Student: The target is a lipocalin-like domain-containing protein from Prevotellaceae: MKRYAWLIAIGCMLLTLAACDWESSDNGNLDGFWQMTDVDTLATGGHENVKEQALTWSFQGCILEVRQATHKGTPIYIFKFSHEGDVLKTFNPYLNNRDMEDPLVEDVKDIEPFGFSALSQQFKVLKLTGSRLILQSPTLRLTFRKY

The starting design is a 77-residue minibinder: MIQRIIEAVIELRQNRNLSRDEKRRRAEALLRIFERFYRDNHDDFDDDERQLLIFLYFKIMDLINDPDYFERLRRRR

In silico complex, binder last:
């Protein structure tokens, strides 16, 4: 019978609805501009103050925008994201460059300076207030201040 | 003062009710406010404030150069 067709249609509709609703997204305290201040390497306990690198994460709508805000022309990468409870997922990065037709990021090394170790990345949200964000990936803990 | 500029940038980026030309004009007006604020205060900024101001300048210029910037990002699938 057609029960599978109904389940597929509902699943497709749910996938469409589960995609970030970019027109009505309100991400609470996550929304806005963040500067990374510290990176901790979990395996070694190493610490690095990265404030002078001006590594920025900007959440707005369904979009995470990362950029090193040191000078004109640094690359801008755009991710989709989802945030549910204490889990932040980032995925499908592309280089924001219209002349190149916004190519997908294929080499994780391009985004590693911003705290990523994979093209699809899950973070545990250890802290999220109006002024502080702390994310933990499998390898790193990233600390941000709110601009 | 800086917080007001931040809020204006965020609002302008995501505003869905403005035409492309109106967004550009408002981004240009925001740049003039930013530049006046910078000129009037630049000797008093600490390093954290300077980094934030560089970031905001880039965000404002992104909107001037591409007023549909955020809409284009929203449409990409």
């Amino acid at each position: 019978m057609k029960r599978y067709a109904w389940l597929i249609a509902i699943g497709c509709m749910l996938l469409t609805l589960a995609a970030c609703d970019w027109e009505s997204s309100d991400n609470g305290n996550l929304d806005g501009f963040w500067q990374m201040t510290d990176v901790d390497t979990l395996a070694t306990g190493g610490h690095e103050n990265v404030k002078e690198q001006a590594l920025t994460w900007s959440f707005q709508g369904c979009i995470l925008e990362v950029r090193q805000a040191t000078h004109k022309g640094t690359p801008i990468y755009i991710f989709k994201f989802s945030h549910e409870g204490d889990v932040l997922k980032t995925f499908n990065p592309y280089l924001n460059n219209r002349d190149m037709e916004d190519p997908l990021v294929e080499d994780v090394k391009d985004i590693e300076p911003f705290g990523f170790s994979a093209l699809s990345q899950q973070f545990k949200v250890l802290k999220l207030t109006g002024s502080r964000l702390i994310l933990q990936s499998p390898t790193l803990r990233l600390t941000f201040r709110k601009y | 003062m800086i917080q007001r500029i931040i809020e204006a940038v965020i609002e302008l980026r995501q505003n869905r009710n403005l035409s492309r030309d109106e967004k550009r004009r408002r981004a240009e007006a925001l740049l003039r406010i930013f530049e006046r604020f910078y000129r009037d205060n630049h000797d008093d900024f600490d390093d954290d404030e300077r980094q934030l101001l560089i970031f905001l300048y880039f965000k404002i210029m992104d909107l001037i150069n591409d007023p549909d910037y955020f809409e284009r990002l929203r449409r990409r699938r």

How does it sit?

Tutor: All structures and binding effects here are computed estimates, untested by experiment. The binder's first helix covers target Phe33 and Gln60. Its third lays Phe55 and Phe58 around target Ala69, and its fourth reaches target Ile63, Ile78 and Asp102.

Student: Is binding lost with Phe58Glu and Asp66Glu in the binder?

Tutor: Yes, predicted binding declines. Glu58 forms a salt bridge with target Arg67 but gives up the ring's packing along Thr70, His71 and Lys72, possibly a poor trade. Binder loop position 66 still pairs with target Arg98. The starting design remains the parent.

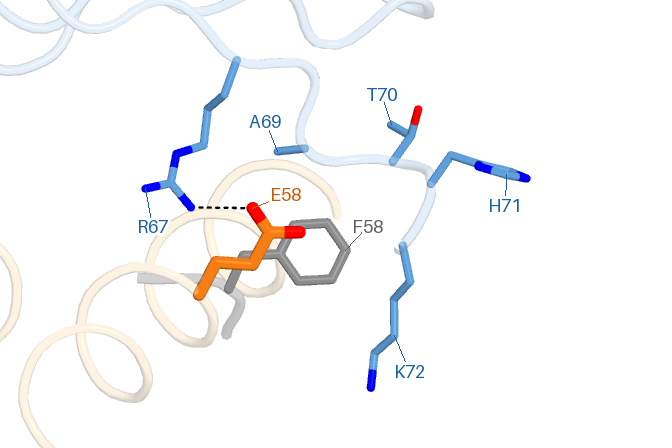
Phe58Glu, old side chain gray and new orange, with target Arg67 and Ala69 through Lys72 in blue. Throughout, dashed lines are the polar contacts of just the one model drawn; the description keeps to bonds found in a majority of the models.

Student: Do Phe55Trp and Glu71Arg reduce affinity?

Tutor: Yes, modeled affinity falls sharply, and the variant has no reliable placement. Phe55 fits among target Phe33, Thr56, Ala69 and Tyr147, where tryptophan may be too bulky. Binder Glu71 has no stable contact, though reversing its charge could matter too.

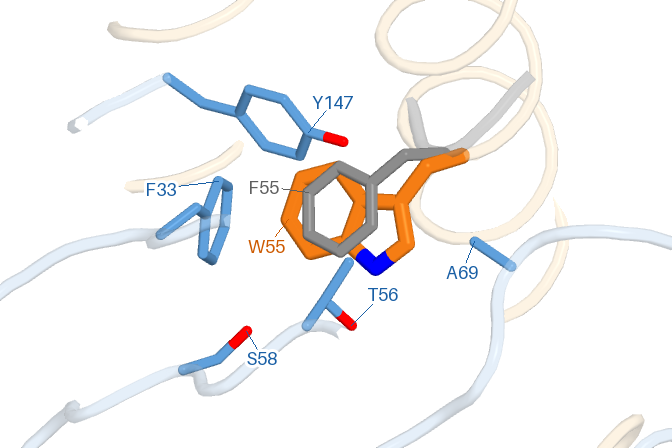
Phe55Trp overlaid on the parent's pose, with target Phe33, Thr56, Ala69 and Tyr147.

Student: Is binding gained or reduced with Tyr69Thr and Arg72Glu?

Tutor: Greatly reduced, in a prediction that leaves the docking uncertain. In the parent's fourth helix, Tyr69 hydrogen-bonds to target Glu65, while Arg72 engages target Asn96 and Asp102. Threonine may fall short, and glutamate may repel that aspartate.

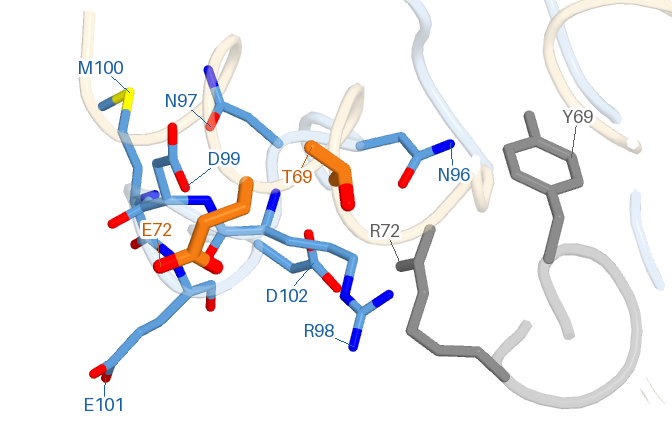
Tyr69Thr and Arg72Glu overlaid on the parent's pose, with target Asn96 through Asp102.

Student: Is binding lost with Arg76His and Arg77Gln?

Tutor: No, a gain is predicted, and this becomes the parent. In the binder's tail, His76 leaves target Tyr94, packs against Asp102 and takes over position 77's backbone hydrogen bond to target Lys80. Gln77 packs and hydrogen-bonds with target Trp22. Either substitution could be responsible.

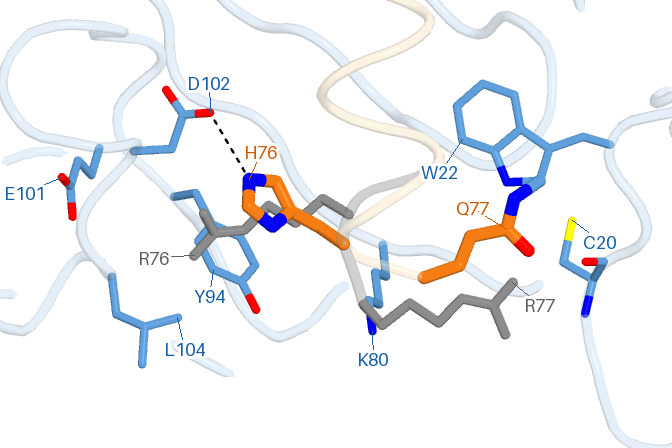
Arg76His and Arg77Gln with target Trp22, Lys80, Tyr94 and Asp102.

Student: Do Phe55Val and Asp62Tyr reduce affinity?

Tutor: Yes, expected affinity drops steeply, with no dependable bound arrangement. Both sit in the third helix. Valine probably underfills the space beside target Phe33, and tyrosine cannot reproduce aspartate's salt bridge to target Arg67.

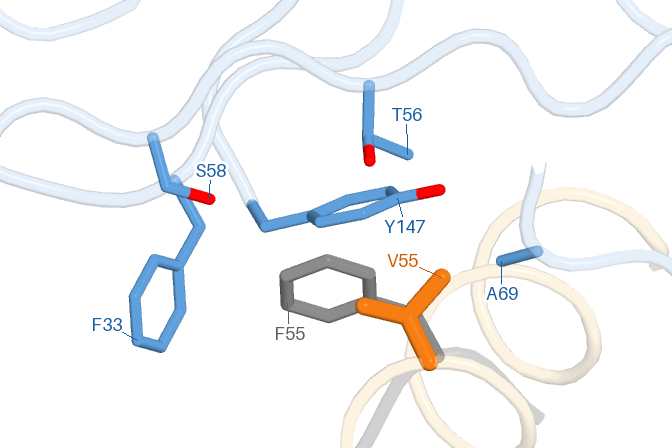
Phe55Val overlaid on the parent's pose, with target Phe33, Thr56, Ala69 and Tyr147.

Student: Is binding gained or reduced with Asn65Glu and His76Tyr?

Tutor: Gained in the model, so both carry forward. Binder position 65, previously without a steady partner, forms a salt bridge with target Lys72. Tyr76 keeps histidine's contacts with target Lys80 and Asp102. Their separate contributions are unclear.

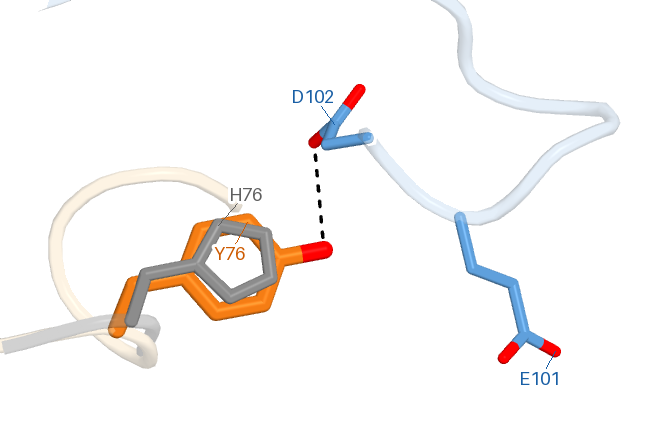
His76Tyr beside target Glu101 and Asp102.

Student: Is binding lost with Asp68Val and Arg72Lys?

Tutor: Yes, predicted binding declines severely, and the placement is unreliable. Valine removes a binder loop charge that pairs with target Arg98. Lysine stays positive but may not span target Asn96 and Asp102 as arginine's broad tip does.

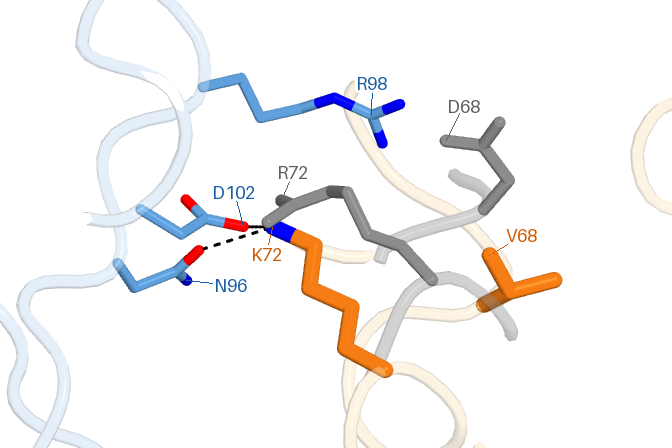
Arg72Lys and Asp68Val with target Asn96, Arg98 and Asp102.

Student: Do Gln14His and Tyr69Phe reduce affinity?

Tutor: Yes, computed affinity decreases. His14, in the first helix, loses glutamine's hydrogen bond to target Gln60. Phe69 still rests on target Ile78 and Asn96 but lacks the hydroxyl that bonds to target Glu65. Either missing bond may matter.

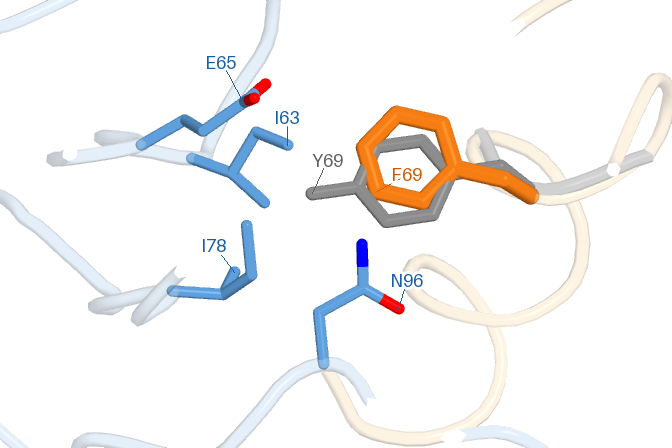
Tyr69Phe, the parent overlaid on the variant's pose, with target Ile63, Glu65, Ile78 and Asn96.

Student: Is binding gained or reduced with Asp66Glu and Phe70Asn?

Tutor: Reduced, by prediction. Glu66 retains the bridge to target Arg98. Phe70, in the fourth helix, lies against target Trp22, Gln60 and Ile63, whereas the small, polar asparagine only grazes Gln60. The first helix also loses hydrogen bonds to that glutamine.

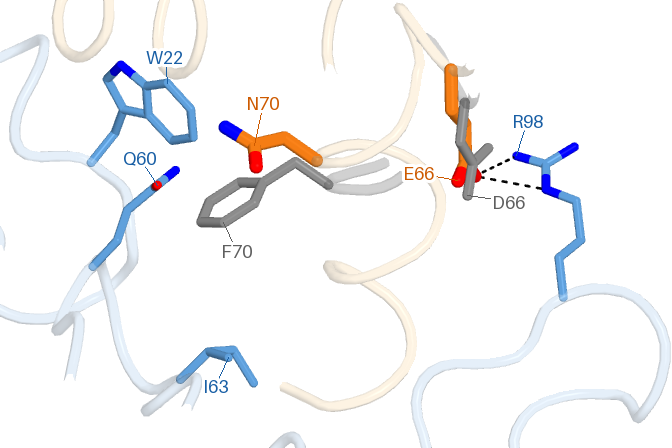
Phe70Asn and Asp66Glu with target Trp22, Gln60, Ile63 and Arg98.

Student: Is binding lost with the binder substitutions Glu65His and Phe70Ala?

Tutor: Yes, modeled binding declines. Histidine gives up the bridge to target Lys72, and alanine seems too short to replace the ring against target Gln60 and Ile63. Neither holds a steady contact.

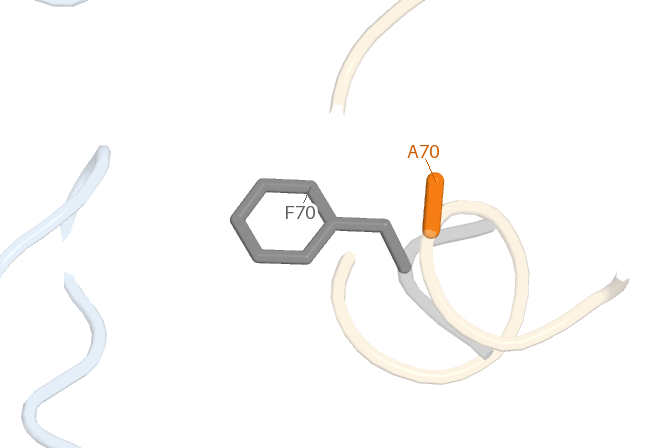
Phe70Ala, the parent overlaid on the variant's pose, with no target residue near enough to draw.

Student: Do Phe58Tyr and Glu65Gln reduce the binder's affinity?

Tutor: No, predicted affinity seems steady, and the parent stays. Tyr58 keeps a ring against target Ala69, His71 and Lys72. Gln65 only brushes that lysine, suggesting the salt bridge is dispensable, at least in this combination.

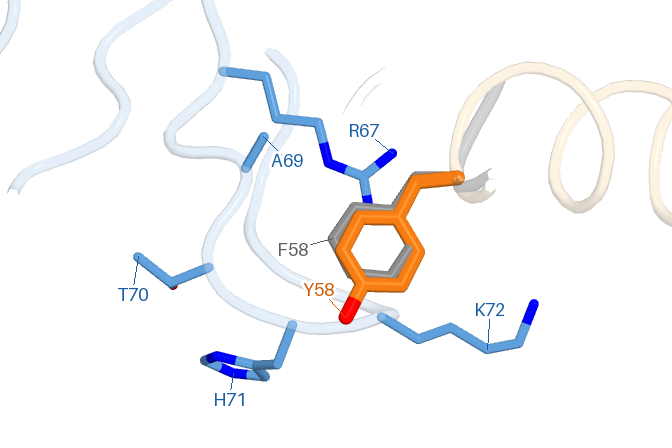
Phe58Tyr with target Arg67 and Ala69 through Lys72.

Student: Is binding gained or reduced with Ile10Val and Arg13Lys?

Tutor: Greatly reduced in the model, though both look conservative. Val10 still touches target Phe33, but both first-helix positions lose hydrogen bonds to target Gln60, and Lys13 misses arginine's bridge to target Glu65. Reach and shape apparently matter beyond charge.

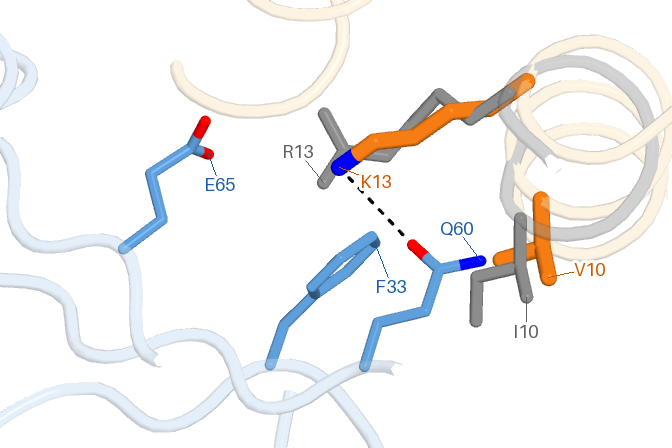
Arg13Lys and Ile10Val with target Phe33, Gln60 and Glu65.

Student: Is binding lost with Gln51His and Leu73Phe?

Tutor: No, computed binding improves, making this the parent. His51, in the third helix, replaces hydrogen bonds to target Gln35 and Lys51 with packing. Phe73, in the fourth, keeps target Ile78 while trading Trp22 and Ile63 for Tyr94, Asn96 and Asp102, plus a backbone bond to Lys80. A broad ring may suit that patch, though neither substitution is isolated.

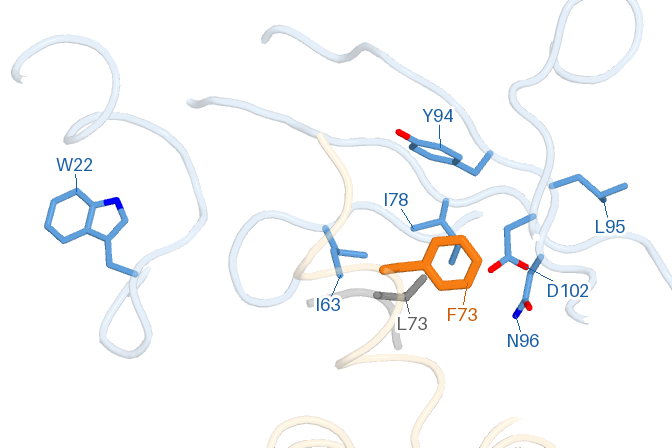
Leu73Phe with target Trp22, Ile63, Ile78, Tyr94, Asn96 and Asp102.

Student: Do Ile10Met and Tyr69Lys reduce affinity?

Tutor: No, expected affinity holds about level, so neither is kept. Met10 preserves isoleucine's contacts and extends to target Asp31 and Gly32. Lys69 replaces the hydrogen bond to target Glu65 with a salt bridge, perhaps offset by repulsion from target Arg67.

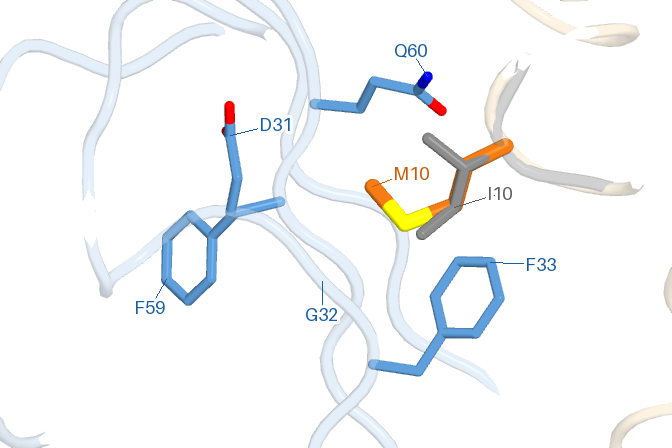
Ile10Met, the parent overlaid on the variant's pose, with target Asp31, Gly32, Phe33 and Gln60.

Student: Is binding gained or reduced with Phe58Tyr and Tyr69Lys?

Tutor: Neither; the prediction is essentially unchanged, and the parent stays. Tyr58 packs less widely but hydrogen-bonds to the backbone of target Lys72. Lys69 again meets opposing charges at target Glu65 and Arg67.

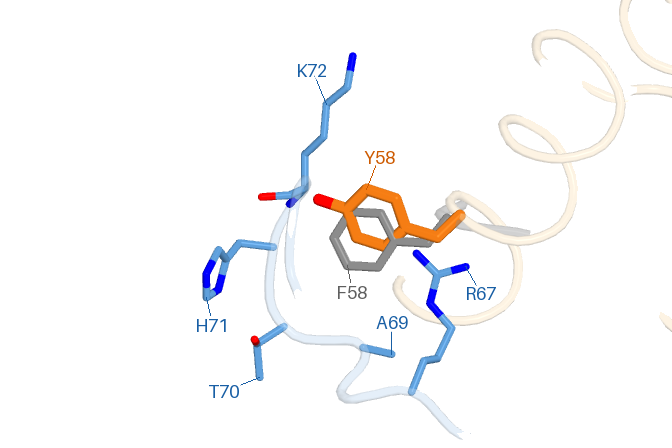
Phe58Tyr beside target Arg67 and Ala69 through Lys72.

Student: Is binding lost with Leu52Val and Phe70Trp?

Tutor: No, it's preserved in the model. Val52, in the third helix, still reaches target Tyr147. Trp70 keeps the packing against target Gln60 and Ile63 and adds target Glu65, without a clear net benefit, so neither carries forward.

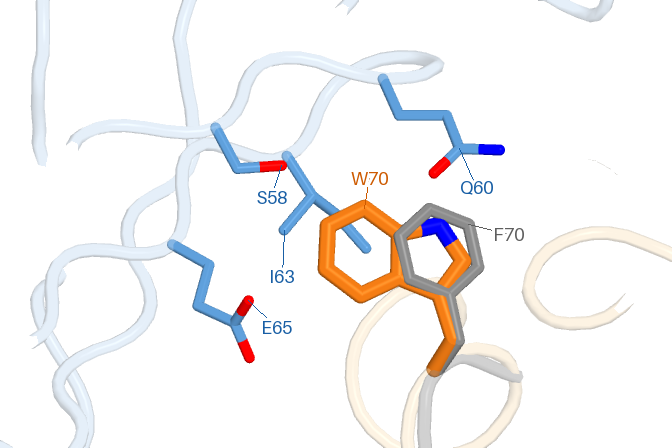
Phe70Trp with target Ser58, Gln60, Ile63 and Glu65.

Student: Which design is best overall?

Tutor: The one carrying Gln51His, Asn65Glu, Leu73Phe, Arg76Tyr and Arg77Gln, predicted to bind far better than the start, with a confidently modeled interface: MIQRIIEAVIELRQNRNLSRDEKRRRAEALLRIFERFYRDNHDDFDDDERHLLIFLYFKIMDLIEDPDYFERFRRYQ

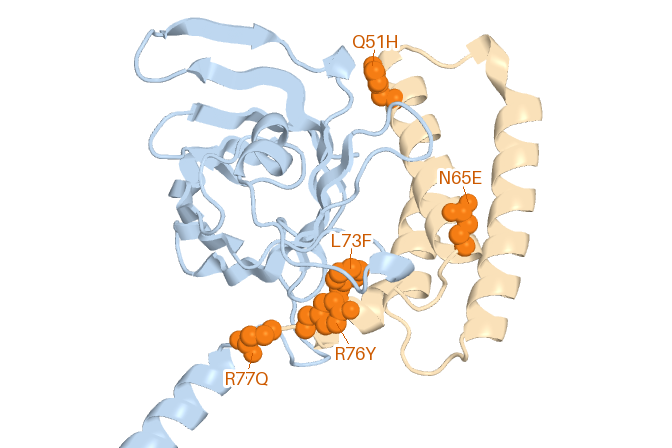
The final complex, target pale blue and binder pale orange, with side chains that differ from the start as orange spheres.

Student: What does this target want from a binder?

Tutor: The substitutions come in pairs, so individual roles are inferences. The predictions favor aromatic packing: binder Phe55 beside target Phe33, Phe58 or Tyr58 along the target's His71 loop, and a large ring at binder position 70 over target Ile63. The improved variants add His51, Phe73, a less positive tail with Tyr76 against target Asp102, and binder Glu65, whose charge seems optional.

They also favor keeping the polar links: binder Arg13 to target Gln60 and Glu65, binder Arg72 to target Asn96 and Asp102, a hydrogen-bond donor at binder position 69 for target Glu65, and binder Asp62 and Asp68 opposite target Arg67 and Arg98. They argue against resizing the binder's Phe55, removing its rings at 58 or 70, or treating lysine as a stand-in for Arg13 or Arg72.